# Fitting a nanobody to a helical face of a P-II protein

How do you grip a surface that offers so little to hold? Our site, on a P-II family nitrogen regulatory protein from Betaproteobacteria, is mostly helix, with small alanines and glycines set among a phenylalanine and several charged groups. A binder must cover the nonpolar patches while accommodating their polar neighbors.

Here is the target: MNRPLQTRKLLTIVCEAALEKRLEKELPGFGAHGYTISDARGSGAHGRRDAAWPASANIRVEVLCDEAVAEAVVRHLEAQYFSSYQLVVFLSDVQVLRAEKF

And here is the starting nanobody: EVQLVESGGGVVQPGGSLRLSCVASRIIIEFLAMAWYRQTPGNQRDWLATITPEGLTSYADSVKGRFTVSRDNAKNTVYLQMNSLRPEDTALYYCRDLKYDYWGQGTLVTVSS

Numbering runs sequentially along each chain, not by an antibody scheme. All structures and binding changes come from computation, with nothing measured at the bench.

At the outset, the binder's framework residues Tyr37 and Trp47 rest on target Ala68, its CDR2 lies along that helix, and Arg96 in CDR3 forms a salt bridge with target Asp66. Each trial makes swaps in the parent sequence, meaning the best design so far.

## 1. Thr57Ile and Ser58Gly

This CDR2 pair is worth a look, because it improves predicted binding. Thr57's backbone hydrogen bond to target Arg75 and Ser58's packing on target Glu71 dwindle to glancing contacts. Elsewhere, binder Tyr37 and Thr50 gain hydrogen bonds, to target Asp66 and the backbone of Ala68. Perhaps the loop resettles, though we can't credit either swap alone. Both carry forward.

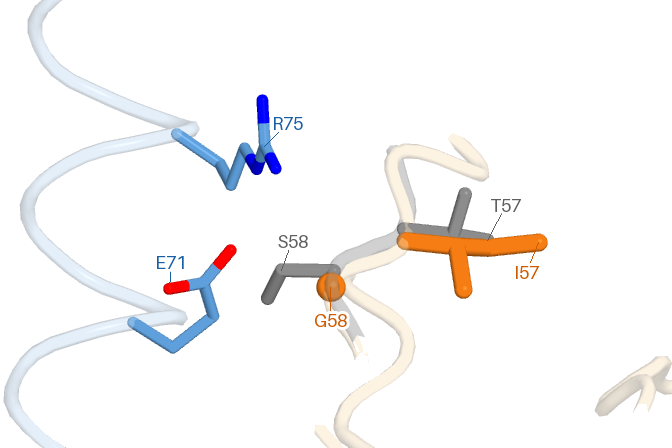
Thr57Ile and Ser58Gly beside target Glu71 and Arg75, with old side chains gray, new ones orange and target residues blue. These views use one predicted model apiece and draw its polar contacts as dashes; the text goes by what most predictions agree on, which may be fewer bonds.

## 2. Leu98Ser

If Leu98Ser is tested, it should come out far behind the parent sequence. In CDR3, Leu98 packs against target Ala68 and Val69; with serine, no reliable binding pose emerges. A small, polar side chain probably leaves that greasy patch uncovered. We keep leucine.

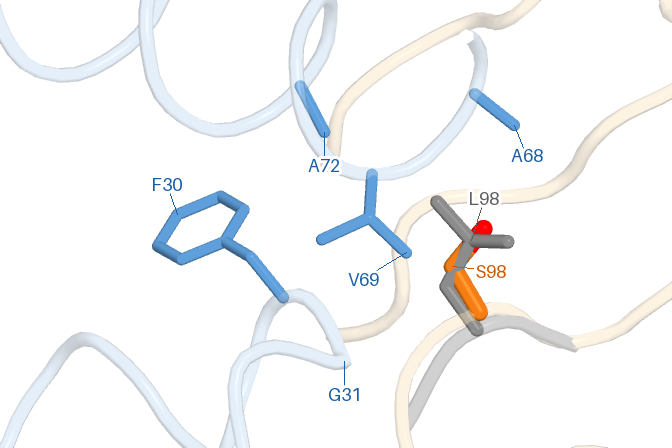
Leu98Ser, overlaid on the parent's pose, near target Phe30, Ala68 and Val69.

## 3. Thr50Val

Computationally, the binder carrying Thr50Val compares favorably with the parent sequence. Trading this CDR2 hydroxyl for a methyl gives up the hydrogen bond to target Ala68 and packing on Ala72, but retains Glu71. Meanwhile, binder Thr52 and Leu98 gain contact with target Phe30 as Pro53 loses it. Valine may simply be cheaper to bury, and it joins the parent sequence.

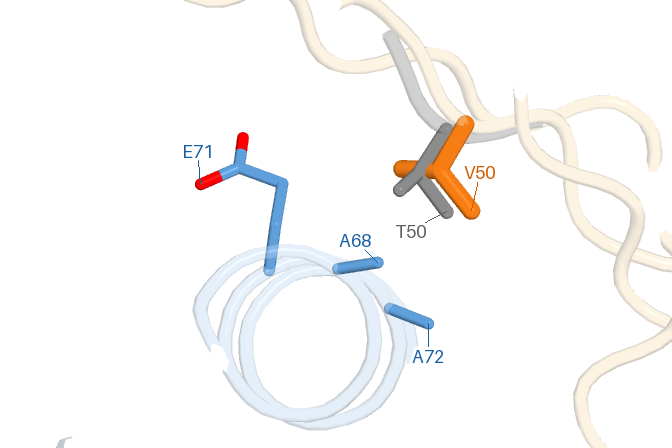
Thr50Val beside target Ala68, Glu71 and Ala72.

## 4. Leu56Phe and Leu98Pro

For this pair, the model expects binding to fall sharply. In CDR2, Phe56 touches target Arg75 and Ala79, just as leucine does. Pro98, however, only grazes the surface, where leucine packs on target Phe30, Ala68 and Val69. That makes proline the likelier culprit, but we keep neither.

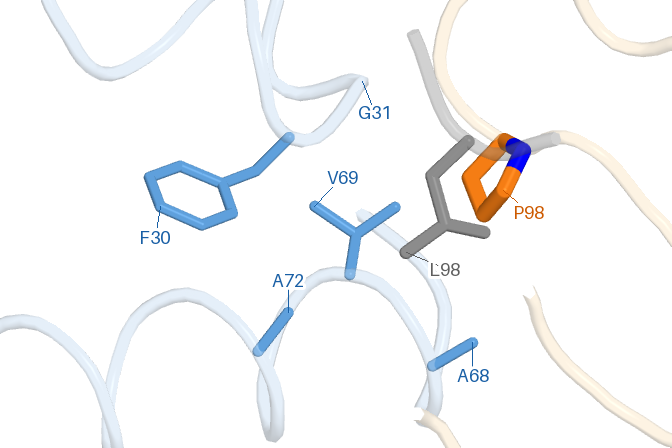
Leu98Pro near target Phe30, Ala68 and Val69.

## 5. Leu98Thr and Lys99Leu

These CDR3 swaps deserve a look, because they severely impair predicted binding. In the parent sequence, Lys99 lies against target Gly29 and makes a backbone hydrogen bond to His33, next to Leu98's nonpolar patch. The variant has no dependable pose, so we can't divide the blame. Both are dropped.

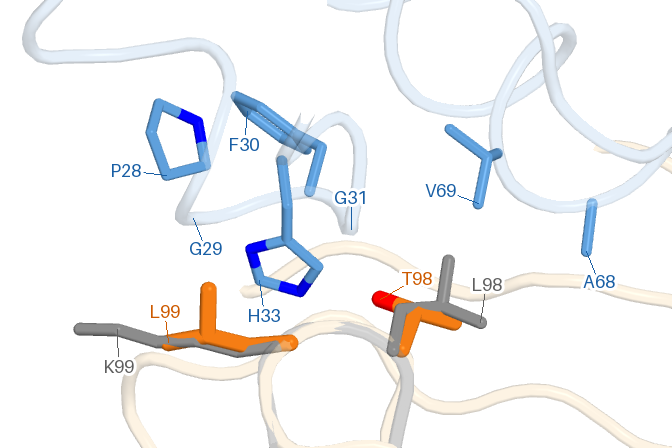
Leu98Thr and Lys99Leu, overlaid on the parent's pose, near target Gly29, His33, Ala68 and Val69.

## 6. Leu98Tyr

Put to the test, Leu98Tyr should trail the parent sequence by a long way. Leucine's fit against target Phe30, Ala68 and Val69 gives way to an uncertain pose. Since both serine and tyrosine fare badly, this spot seems to need a nonpolar side chain of a particular size. Leucine stays.

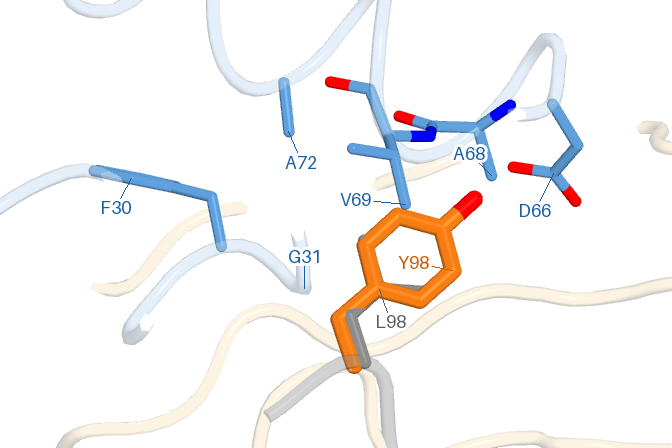
Leu98Tyr, overlaid on the parent's pose, near target Phe30, Asp66, Ala68 and Val69.

## 7. Leu56Trp and Leu98Tyr

Computationally, this variant binds far less favorably than the parent sequence. Both packing leucines become aromatic, and the model cannot place the binder with confidence. Tyr98 does that on its own, so we learn little about Trp56. The parent sequence stands.

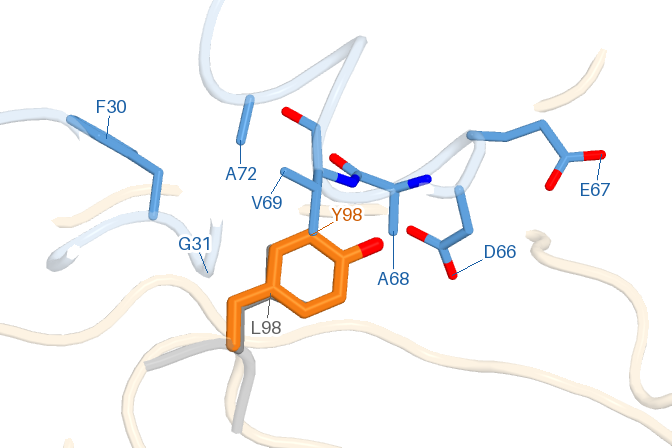
Leu98Tyr in this double variant, overlaid on the parent's pose, near target Phe30, Ala68 and Val69.

## 8. Pro53Met and Glu54Tyr

For these CDR2 swaps, the model expects binding to hold. Where proline only brushes target Phe30, methionine packs on it and on Gly29. Tyr54 replaces glutamate's hydrogen bond to target His76 with packing on His76 and Phe30, while binder Leu98 loses touch with Phe30. Gains and losses apparently cancel, and we adopt neither swap.

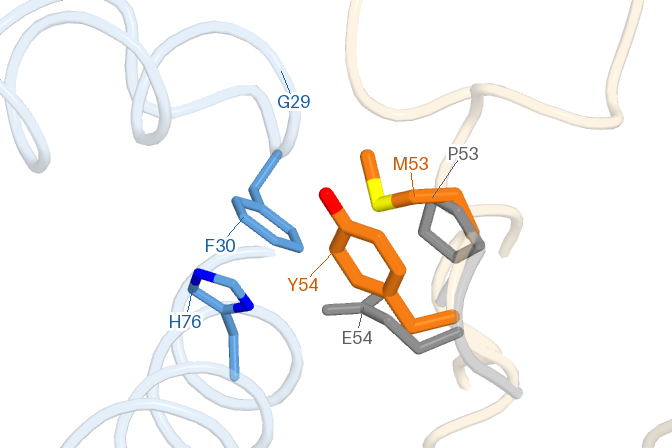
Pro53Met and Glu54Tyr beside target Gly29, Phe30 and His76.

## 9. Leu56Ile and Ile57Tyr

This pair merits a look, because it weakens predicted binding. Ile56 keeps target Arg75 but loses Ala79, perhaps because it branches closer to the backbone. Position 57, whose backbone bonds to Arg75 again in the current parent sequence, does the same as tyrosine. Binder Tyr37 also loses its bond to target Asp66. We discard both swaps.

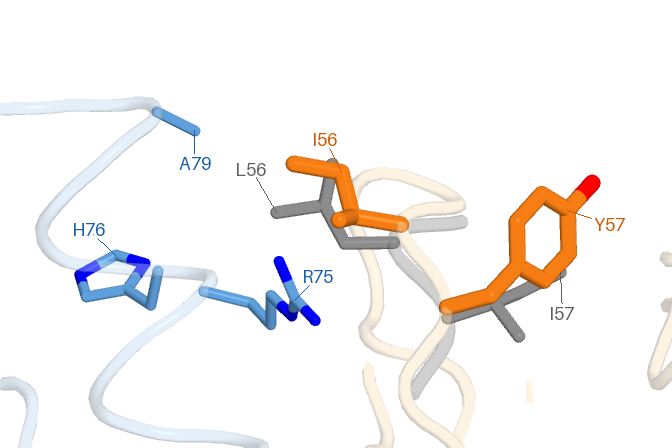
Leu56Ile and Ile57Tyr beside target Arg75, His76 and Ala79.

## 10. Ile57Leu and Gly58Val

If tested, this variant should finish behind the parent sequence. Val58 packs on target Glu71 and Arg75, which glycine only skims. But Leu57 loses the backbone bond to Arg75, and binder Val50 loses contact with Glu71. Added bulk may be nudging the loop off the helix. Neither swap is kept.

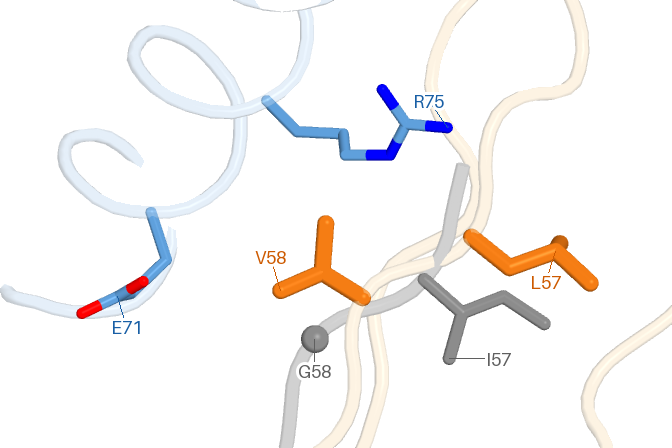
Ile57Leu and Gly58Val beside target Glu71 and Arg75.

## 11. Thr52Val and Ile57Thr

Computationally, the binder with these swaps outperforms the parent sequence. Val52 keeps threonine's contacts with target Phe30 and Ala72 and adds Arg75, although the restored Thr57 loses the backbone bond to Arg75. Binder Ala33, in CDR1, and Pro53 now pack on Phe30, and Val50 reaches Ala72. Again, a methyl replacing a hydroxyl plausibly suits this nonpolar patch, but the two swaps aren't separated. Both carry forward.

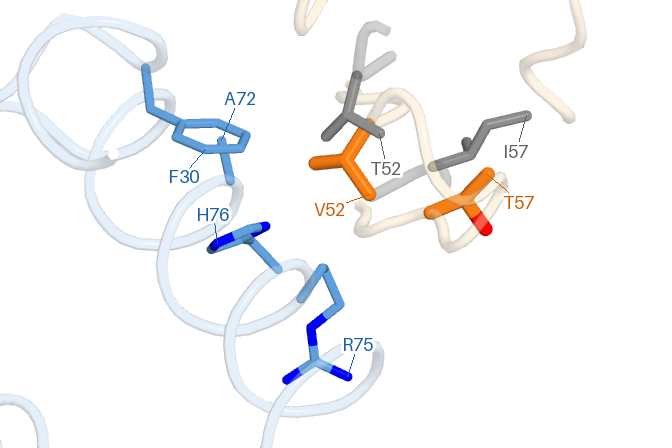
Thr52Val and Ile57Thr beside target Phe30, Ala72, Arg75 and His76.

## 12. Glu54Val and Thr57Tyr

Here the model expects binding to fall. In our new parent sequence, Glu54 hydrogen-bonds to target His76 and Gln80 and packs against both, along with Ala79. Valine makes no lasting contact. Tyr57 recovers the backbone bond to target Arg75, apparently too little to compensate, so we keep neither.

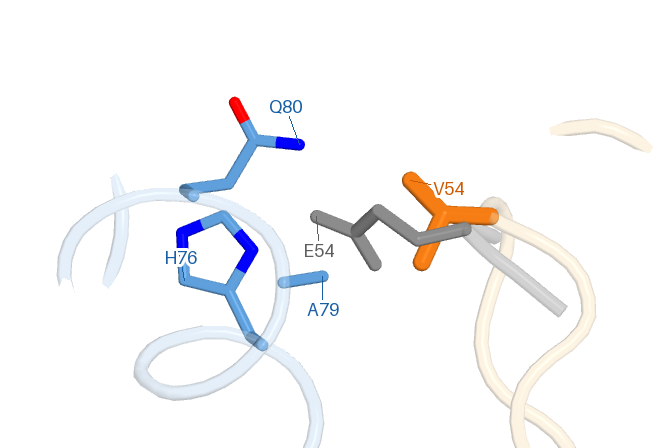
Glu54Val near target His76, Ala79 and Gln80.

## 13. Val52Tyr and Glu54Thr

These swaps are worth examining, because they greatly impair predicted binding. No trustworthy pose emerges. Tyrosine may crowd valine's place among target Phe30, Ala72 and Arg75, and threonine may fall short of His76 and Gln80. Either could be responsible, and both are dropped.

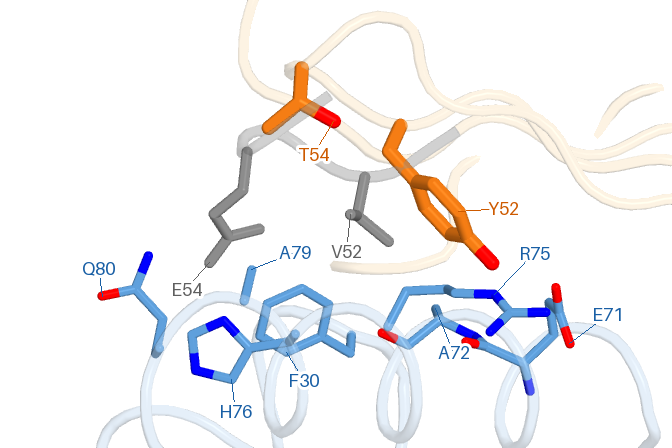
Val52Tyr and Glu54Thr, overlaid on the parent's pose, near target Phe30, Ala72, His76 and Gln80.

## 14. Leu56Trp

Tested alone, Leu56Trp should come out behind the parent sequence. Tryptophan covers the same target residues as leucine, now Arg75, Glu78 and Ala79, and binder Tyr37 even regains its bond to target Asp66. The contacts don't explain this decline. We retain leucine.

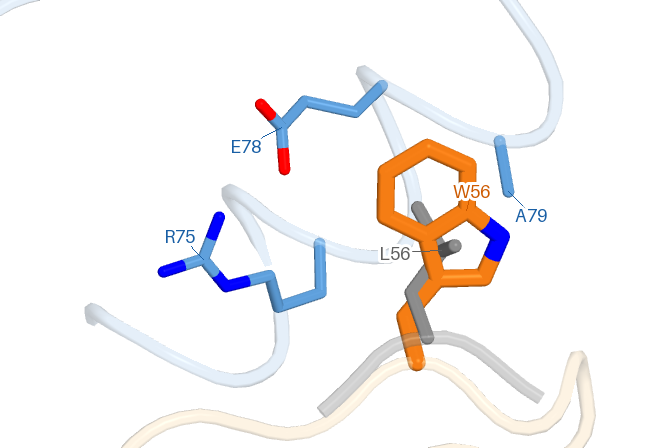
Leu56Trp beside target Arg75, Glu78 and Ala79.

## 15. Glu54Asn

Computationally, the binder carrying Glu54Asn compares unfavorably with the parent sequence. Asparagine, shorter and uncharged, loses the hydrogen bonds to target His76 and Gln80, and packing loosens at binder positions 50, 53 and 56. Given that the long tyrosine is tolerated alongside Met53, reach may matter more than charge. Glutamate stays.

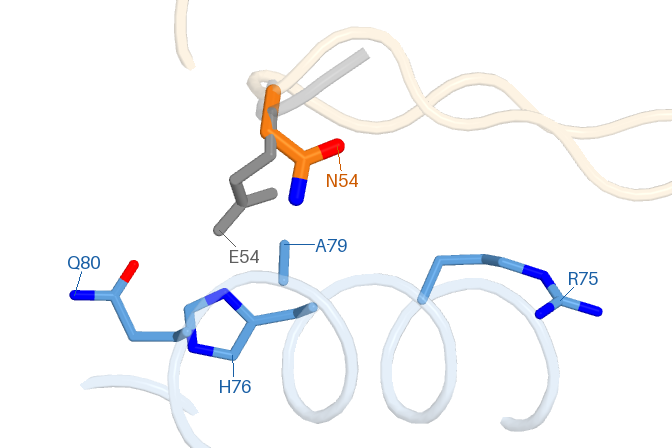
Glu54Asn near target Arg75, His76, Ala79 and Gln80.

## 16. Glu54Thr and Leu98Phe

For this pair, the model expects binding to drop steeply. The swaps replace both the glutamate reaching target His76 and Gln80 and the leucine covering Ala68 and Val69, and the pose becomes uncertain. We can't tell what phenylalanine would do alone. Neither is adopted.

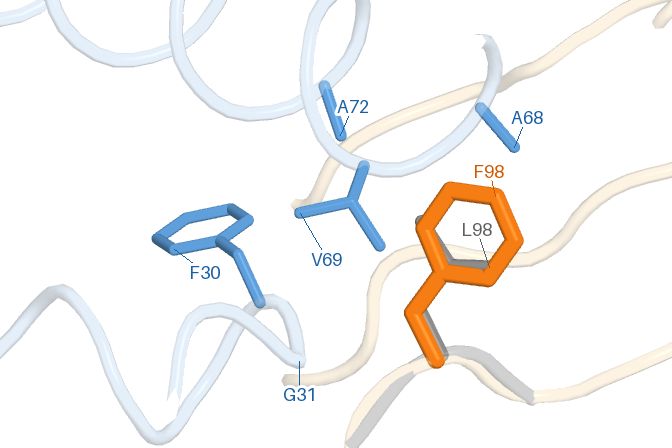
Leu98Phe, overlaid on the parent's pose, near target Phe30, Ala68 and Val69.

## What this target wants

Our best design comes from trial 11: EVQLVESGGGVVQPGGSLRLSCVASRIIIEFLAMAWYRQTPGNQRDWLAVIVPEGLTGYADSVKGRFTVSRDNAKNTVYLQMNSLRPEDTALYYCRDLKYDYWGQGTLVTVSS

It differs from the start by Thr50Val, Thr52Val and Ser58Gly. Its interface is modelled confidently, and its predicted binding is far better.

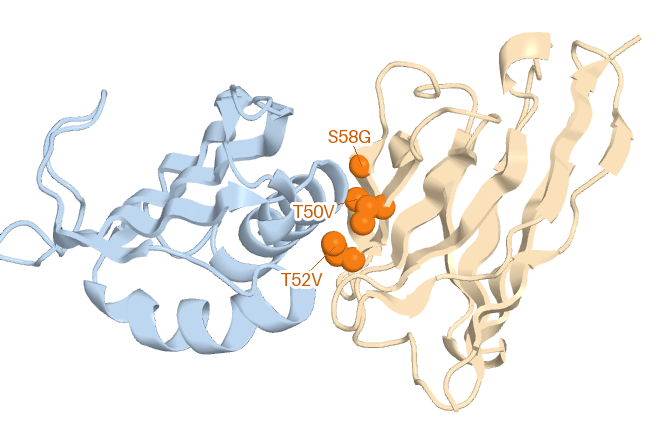
The final complex, with the target pale blue, the binder pale orange and side chains that differ from the start as orange spheres.

The predictions favor compact, nonpolar side chains over the target's nonpolar patches: valines at binder positions 50 and 52, around Ala72 and Phe30, and above all leucine at 98, against Ala68 and Val69. Farther along the helix, they favor leucine at 56 and a long side chain at 54, where glutamate bonds to target His76 and Gln80. Glycine at 58 appears helpful, though it is never tested alone.

Binder Tyr37, Trp47 and Arg96 hold the target's Asp66–Glu71 stretch, but are never varied. Ala33 and Pro53 flank target Phe30, and Lys99 meets Gly29 and His33.

The predictions argue against replacing Leu98, shortening Glu54 or putting tryptophan at 56, and possibly against bulk at 52 and 58. On this surface, they tend to reward a snug fit over a larger side chain.